The target is a TfoX/Sxy family protein from Pseudorhodobacter sp., possibly a single domain of it. The site is mostly helical, with a few loop residues, and the binder is a 113-residue nanobody, numbered sequentially along its chain. All structures and binding effects are computed; none is measured.

Target sequence: MAYNEDALQLLRNDLAALPVVEKKMFGALCFMLHGNMLCGAQPNGALFRTSPDDYATALAIAGASPMCMGKDRQMKGFVECDMDALQDDTQRAAFLSLSLSFVNSLPPK

Starting nanobody: DVQLQASGGGSVQAGGSLRLSCVASQNISDMILVGWYRQVPGSQRERVALILARIILYAGSVEGRFTISRDNAKNSIYLQMNNLKPEDSAVYYCRAARIYTYWGQGTQVTVSS

Predicted structure:
């Protein structure tokens, strides 16, 4: 399963000045910041990691949806972003800011 | 490192108004997130009003009564609070974030009936 090349390039461009490392995981390409997963390109958009406190705020962004891992289990703190939202510079910056502010509060790994 | 200084709190009667101000120690025009949160002792901090890029979000309990704004030239974030109610009493904290989150020290708002 190939991840979306347009999603990948948008995230690479936005993260170019940060010390992220790309890691292929289960058909997705994830960006790691100091060893912590930040976000990733998926086949149909992107995935963003948020804090518990910002999760409801992230879901309020147009084009956001909860990440569900089969069997109706929601993965709280992970928000999926469709390609329309991801291609919107304003919405993409909002998702990224929530992810960056959370991951930068975590200890390095 | 960005320091945020919150002010403008105080005691008012129900139905009154207050304007909170938050002044940053340096330019915050590149901040993607600016906002106001509030907390009463023993409860979790709650989002009151947020500018997230160009999206403005309010808590349902304050929509129509509170207005968030920012003035990048003055490195300031504001919260205009109208028609205040006793349940609005809390410590109000400002927040600014892009890559890191910075918090103000809080300002107390007390609304008496």
């Amino acid at each position: 399963m190939a991840y979306n090349e347009d999603a990948l390039q948008l995230l690479r461009n936005d993260l170019a000045a940060l010390p992220v490392v790309e890691k292929k995981m289960f058909g997705a390409l994830c960006f790691m910041l100091h060893g912590n997963m930040l976000c990733g390109a998926q086949p149909n958009g992107a995935l963003f990691r948020t804090s518990p406190d910002d999760y409801a705020t992230a879901l309020a962004i147009a084009g956001a949806s909860p990440m569900c891992m089969g069997k109706d289990r929601q993965m709280k703190g992970f928000v999926e972003c469709d390609m329309d939202a991801l291609q919107d510079d304003t919405q993409r910056a909002a998702f990224l800011s929530l992810s960056l502010s959370f991951v930068n509060s975590l200890p390095p790994k | 490192d960005v320091q945020l200084q919150a002010s403008g709190g105080g005691s008012v009667q129900a139905g009154g108004s207050l304007r909170l101000s938050c002044v940053a120690s340096q330019n915050i025009s590149d901040m993607i997130l600016v906002g106001w949160y509030r907390q009463v002792p023993g409860s979790q901090r709650e989002r009151v009003a947020l500018i997230l890029a160009r999206i403005i979000l309010y808590a349902g309990s304050v929509e129509g009564r509170f207005t968030i704004s920012r003035d990048n030239a003055k490195n300031s974030i504001y919260l205009q609070m109208n028609n205040l109610k006793p349940e609005d009493s809390a410590v109000y904290y400002c927040r600014a974030a892009r890559i890191y989150t910075y918090w103000g020290q809080g300002t107390q708002v007390t609304v008496s009936s």

Each mutant is built on, and compared with, the baseline: the best design up to that point. All substitutions are in the binder.

## Mutant 1: I99A and T101A

In CDR3, Ile99 forms a backbone-mediated hydrogen bond with target Asn104, and Thr101 grazes target Ser101. With both changed to alanine, the modelled nanobody is seemingly a much weaker binder. No reliable binding mode emerges, and the pair is dropped. Trimming both side chains may remove surface that steadies the loop against the target.

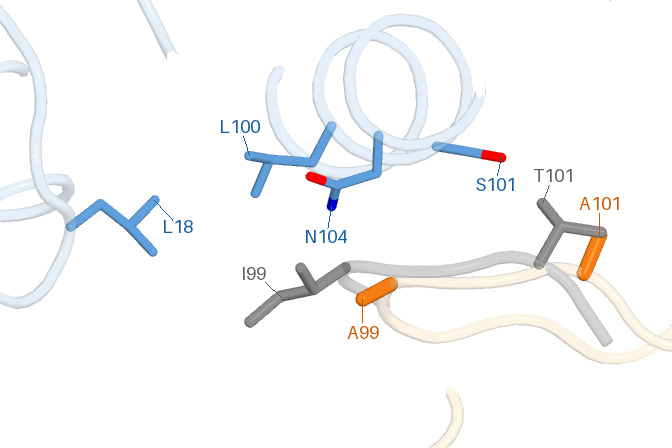
I99A and T101A near target Leu18, Leu100, Ser101 and Asn104, with old side chains gray, new ones orange and target residues blue. Only one of the repeated predictions is pictured each time, with dashes for its possible hydrogen bonds; the text follows the consensus of the predictions, so the two can differ.

## Mutant 2: Y100N

Tyr100 in CDR3 rests against target Asn104. If Y100N is applied, predicted binding falls sharply. The complex becomes uncertain, so tyrosine stays. Asparagine can form hydrogen bonds but lacks the broad ring, which suggests that polarity alone is insufficient here.

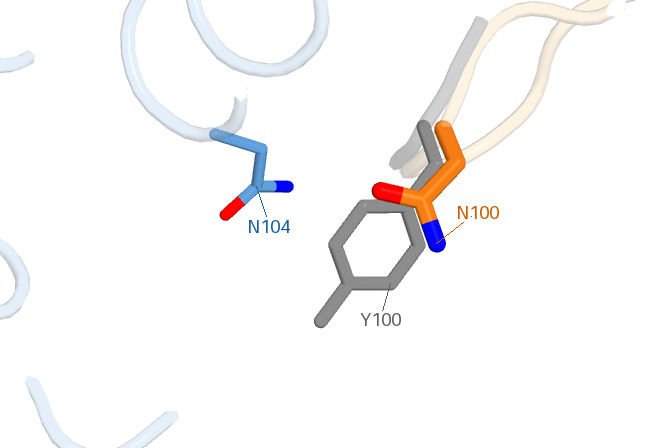
Y100N with target Asn104.

## Mutant 3: A97L

Ala97 in CDR3 makes marginal contact with target Ser97 and Ser101. Following A97L, the nanobody is expected to bind far more weakly. It has no dependable placement, and the substitution is discarded. Leucine probably needs more room than the loop has beside this helix.

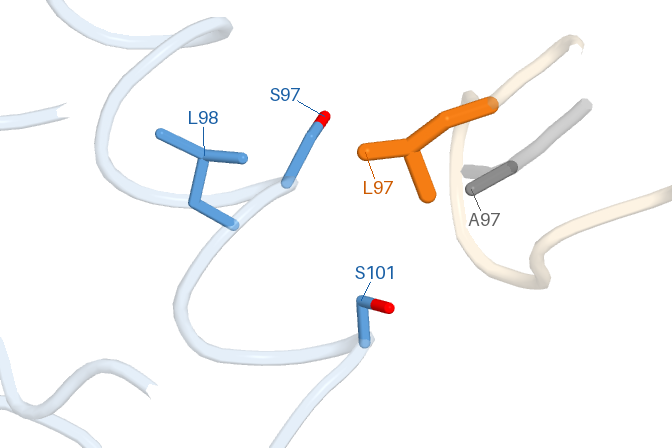
A97L with target Ser97, Leu98 and Ser101.

## Mutant 4: L50F and R54I

In CDR2, Leu50 brushes target Thr57, and Arg54 lies against target Thr90. According to the model, L50F with R54I likely diminishes binding greatly. The docking is unreliable, and neither is kept. The ring may crowd position 50, or branched isoleucine may suit the loop poorly; the pair does not separate these explanations.

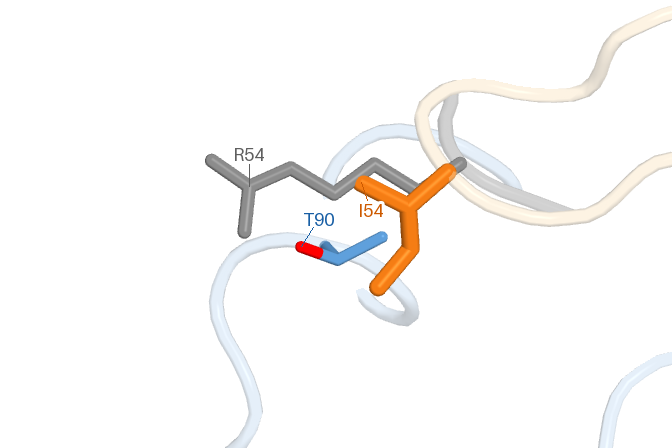
R54I with target Thr90, the mutant laid onto the baseline pose.

## Mutant 5: R54H and R98G

Arg54 contacts target Thr90, while Arg98 in CDR3 has a backbone-mediated hydrogen bond to target Ser97. The predicted outcome for R54H with R98G is a large loss against the baseline. No clear complex forms in the model, and both arginines stay. Glycine could loosen the loop that presents this bond, although the histidine may also contribute.

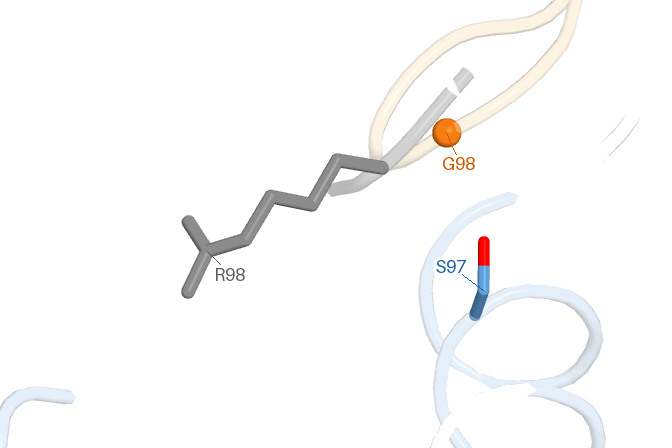
R98G with target Ser97.

## Mutant 6: R95M and Y100H

Arg95 in CDR3 forms a salt bridge with target Asp54, and Tyr100 covers target Asn104. With R95M and Y100H, engagement with the target likely fades severely. The binding mode is unresolved, and the mutant is set aside. Methionine has much of arginine's length but no charge to pair with aspartate, and histidine offers a smaller ring than tyrosine. Either could be costly.

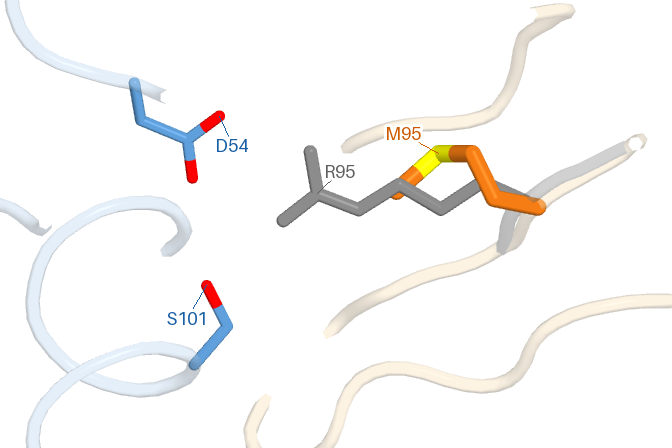
R95M with target Asp54 and Ser101, the mutant superposed on the baseline pose.

## Mutant 7: L52A and Y100W

Leu52 in CDR2 sits against a hydrophobic patch of target Ile61, Ala94 and Leu98, while Tyr100 meets target Asn104. The L52A and Y100W mutant, modelled with the target, appears to be a far weaker binder. Its position is ill-defined, and it is dropped. Alanine would leave the patch poorly filled, though the larger ring at position 100 cannot be excluded as a cause.

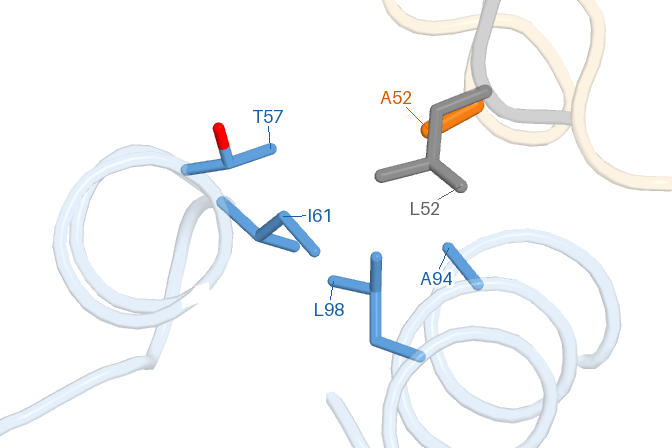
L52A with target Thr57, Ile61, Ala94 and Leu98.

## Mutant 8: R54Y and A97T

Arg54 leans on target Thr90, and Ala97 just reaches target Ser97 and Ser101. If R54Y and A97T are introduced, predicted binding stays about flat, and the baseline is unchanged.

Tyr54 and Thr97 keep the same partners. Binder Ile32, Leu50 and Ile99 gain packing with target Ala94, Thr57 and Leu100, respectively, while binder Leu52 loses target Leu98 and binder Ala53 loses target Thr90. These shifts may cancel. Position 54 apparently does not require a charge in this setting, and position 97 seems to admit threonine, which is smaller than leucine.

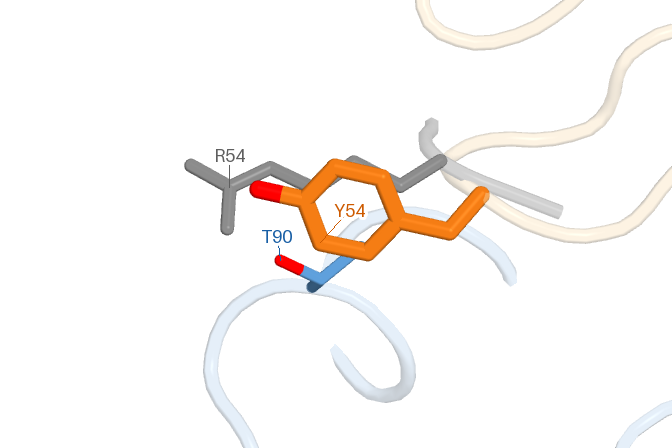
R54Y with target Thr90.

## Mutant 9: L33F and L50R

Leu33 in CDR1 lightly touches target Ser97 and Leu98, as Leu50 does target Thr57. Following L33F and L50R, the nanobody is predicted to bind much more weakly. No trustworthy arrangement is found, and both leucines stay. Both replacements are larger and one adds a charge, so slight contact may not mean spare room.

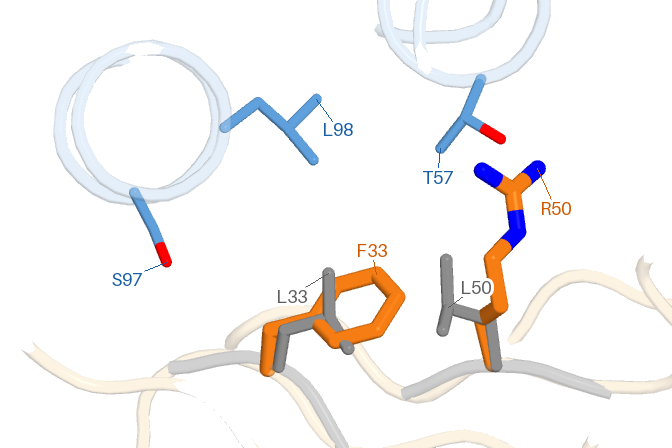
L50R and L33F with target Thr57, Ser97 and Leu98, the mutant laid onto the baseline pose.

## Mutant 10: I32L and L50W

Ile32 in CDR1 nestles against target Ala93 and Ser97, and Leu50 skims target Thr57. The model indicates that I32L with L50W likely reduces binding substantially. The complex is poorly determined, and the pair is discarded. This is another loss involving a larger residue at position 50, consistent with crowding, but the altered branching at position 32 may matter too.

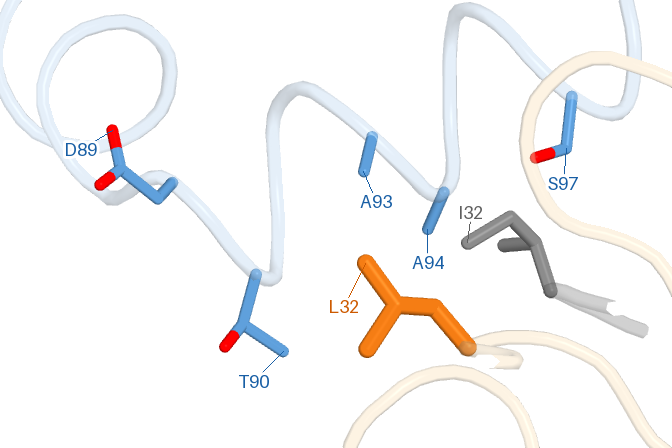
I32L with target Asp89, Thr90, Ala93, Ala94 and Ser97.

## Mutant 11: L33Y and R95H

Leu33 borders target Ser97 and Leu98, and Arg95 pairs with target Asp54. Relative to the baseline, the computed outcome for L33Y with R95H is a heavy loss. The nanobody cannot be placed with confidence, and neither is retained. Histidine is short and mostly neutral, making it an unlikely stand-in for the salt bridge, and a ring at position 33 may again fit poorly.

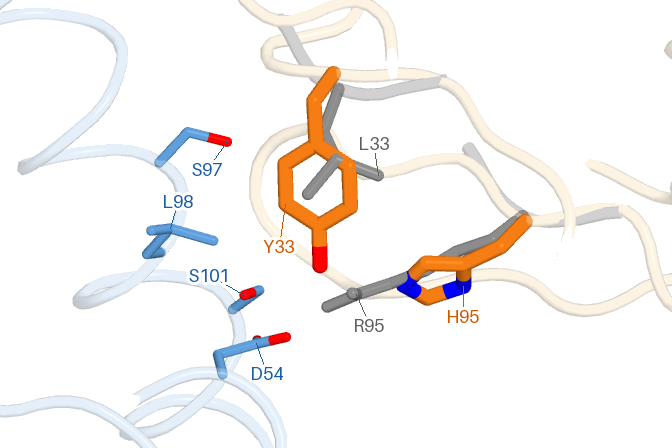
L33Y and R95H with target Asp54, Ser97, Leu98 and Ser101, the mutant superposed on the baseline pose.

## Mutant 12: I32F and L57I

Ile32 contacts target Ala93 and Ser97, while Leu57 in CDR2 rests on target Ala60. With I32F and L57I, engagement likely weakens markedly. The predicted orientation is doubtful, and the mutant is dropped. Both positions remain hydrophobic, so shape is the probable problem: small target side chains let a binder approach closely, leaving little allowance for a ring or a moved branch.

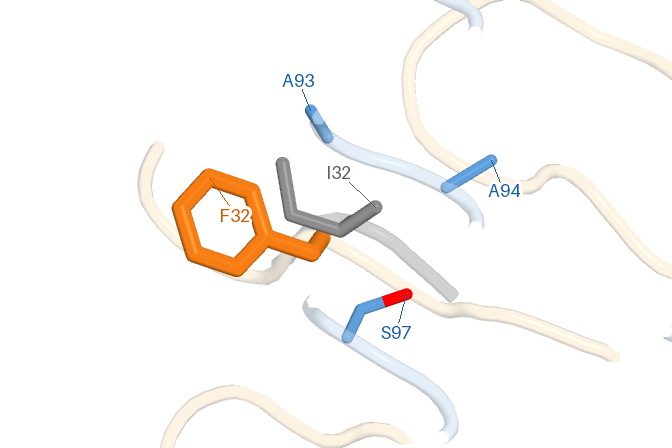
I32F with target Ala93, Ala94 and Ser97.

## Mutant 13: R95I and T101P

Arg95 bridges to target Asp54, and Thr101 lies at the edge of target Ser101. Modelled with the target, the R95I and T101P mutant is seemingly a much weaker binder. It yields no credible complex and is set aside. Isoleucine cannot form the salt bridge, and proline restricts the backbone and may distort CDR3.

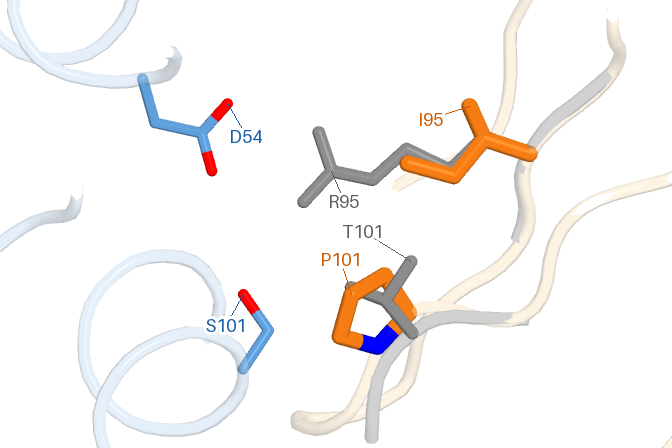
T101P and R95I with target Asp54 and Ser101, the mutant laid onto the baseline pose.

## Mutant 14: I32L and I99S

Ile32 sits on target Ala93 and Ser97, and Ile99 has its backbone-mediated bond to target Asn104. If I32L and I99S are applied, binding is expected to drop steeply. The binding geometry is uncertain, and both isoleucines stay. Serine, like alanine earlier, removes hydrophobic bulk from position 99, but I32L also appears in an earlier loss, so the cause is ambiguous.

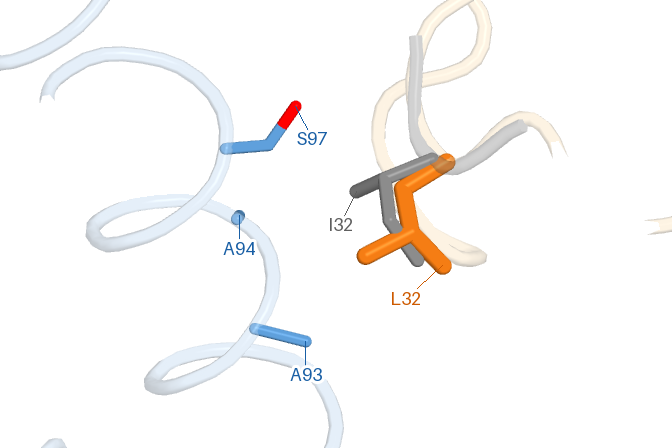
I32L with target Ala93, Ala94 and Ser97.

## Mutant 15: L50V and I99W

Leu50 grazes target Thr57, and Ile99 is hydrogen-bonded to target Asn104. Following L50V and I99W, the nanobody is predicted to bind more strongly, and this mutant becomes the baseline.

Val50 still only brushes target Thr57. Trp99 keeps the bond to target Asn104, lies against target Leu96, Ser97 and Leu100, and adds a main-chain hydrogen bond with target Ser101. Binder Ile32 gains target Ala94 and binder Arg54 forms a salt bridge with target Asp88, while binder Ala53 loses target Thr90. The broad indole plausibly covers hydrophobic surface that smaller residues leave exposed. Valine may also ease the fit, and neither substitution is tested alone.

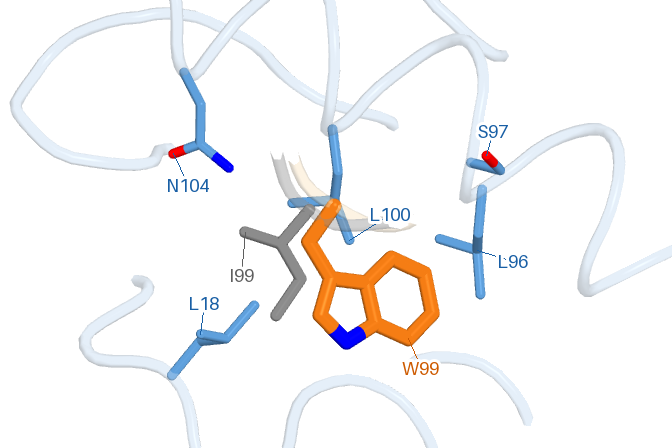
I99W with target Leu18, Leu96, Ser97, Leu100 and Asn104.

## Mutant 16: R98K

Arg98 holds a backbone-mediated hydrogen bond to target Ser97. By the model's account, R98K likely has little effect on binding, and arginine is retained. Lys98 preserves the bond. Both residues are long and positively charged, so the guanidinium group itself appears dispensable.

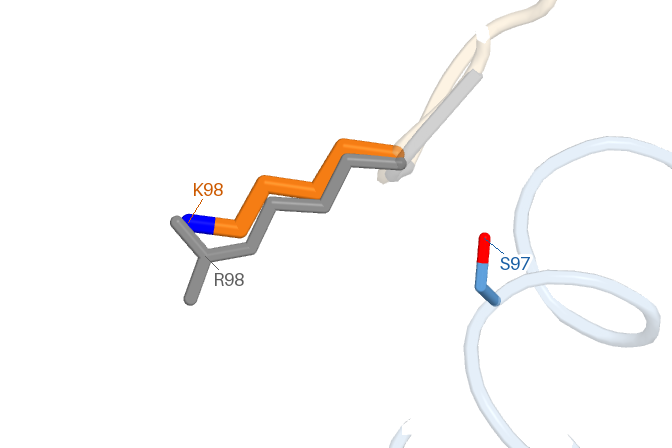
R98K with target Ser97.

## Mutant 17: R98F and Y100L

Arg98 bonds to target Ser97, and Tyr100 rests on target Asn104. The predicted outcome for R98F with Y100L is a large loss against the baseline, so neither is kept.

Phe98 loses the hydrogen bond and only skims target Ser97, Leu100 and Ser101. Leu100 of the binder still contacts target Asn104, but binder Trp99 loses target Leu96 and Ser97. The loop probably sits less well, through either substitution or both.

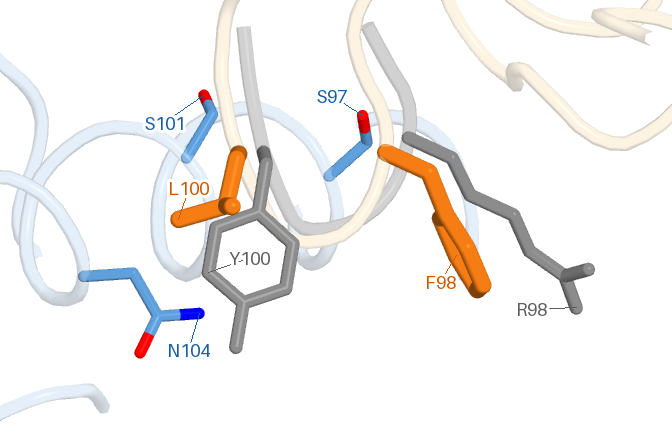
R98F and Y100L with target Ser97, Ser101 and Asn104.

## Mutant 18: I55L

Ile55 in CDR2 lies against target Ile61. With I55L, engagement with the target likely intensifies, and the substitution joins the baseline.

Leu55 contacts target Ala60 as well as Ile61. Leucine branches farther from the backbone, which may let it span both. Binder Trp99 also gains target Leu18 and loses target Leu96 and Ser97. That loss of contacts accompanies the opposite outcome in mutant 17, so it is unlikely to decide either result alone.

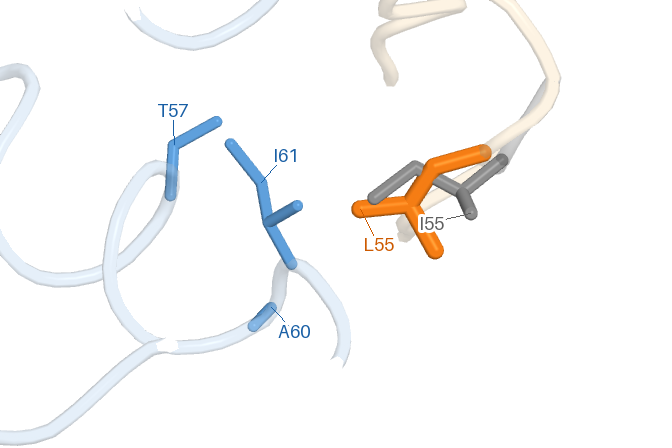
I55L with target Thr57, Ala60 and Ile61.

## Final design

The best design carries L50V, I55L and I99W. It is predicted to bind far better than the starting nanobody, with a confidently modelled interface.

Final sequence: DVQLQASGGGSVQAGGSLRLSCVASQNISDMILVGWYRQVPGSQRERVAVILARLILYAGSVEGRFTISRDNAKNSIYLQMNNLKPEDSAVYYCRAARWYTYWGQGTQVTVSS

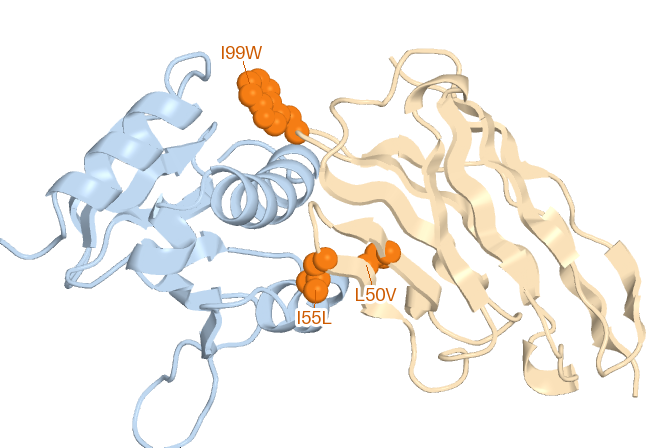
The final complex, with the target pale blue, the binder pale orange and side chains that differ from the start as orange spheres.

## What the predictions favor

The predictions favor closely fitted aliphatic side chains in the binder's CDR1 and CDR2. Ile32 covers target Ala93, Ala94 and Ser97; Leu52 covers target Ile61, Ala94 and Leu98; Leu55 spans target Ala60 and Ile61; and Leu57 meets target Thr57 and Ala60. In CDR3 they favor aromatics: Trp99 against target Leu18 and Leu100, with its hydrogen bond to target Asn104, and Tyr100 against that same asparagine.

Polar contacts complete the modelled interface. Binder Arg95 pairs with target Asp54, and every mutant replacing it fares far worse, although each has a second substitution. Arginine or lysine at binder position 98 maintains the bond to target Ser97. Binder Arg54 engages target Asp88 and Thr90, though tyrosine is tolerated there in an earlier setting. Framework Arg47, never varied, hydrogen-bonds to target Thr57.

On the binder, the predictions argue most directly against leucine at position 97 and asparagine at 100, each tested alone. Paired substitutions also caution against bulkier residues at 33 and 50, reshaping 32, shrinking 52 or 99, and placing glycine or phenylalanine at 98 or proline at 101.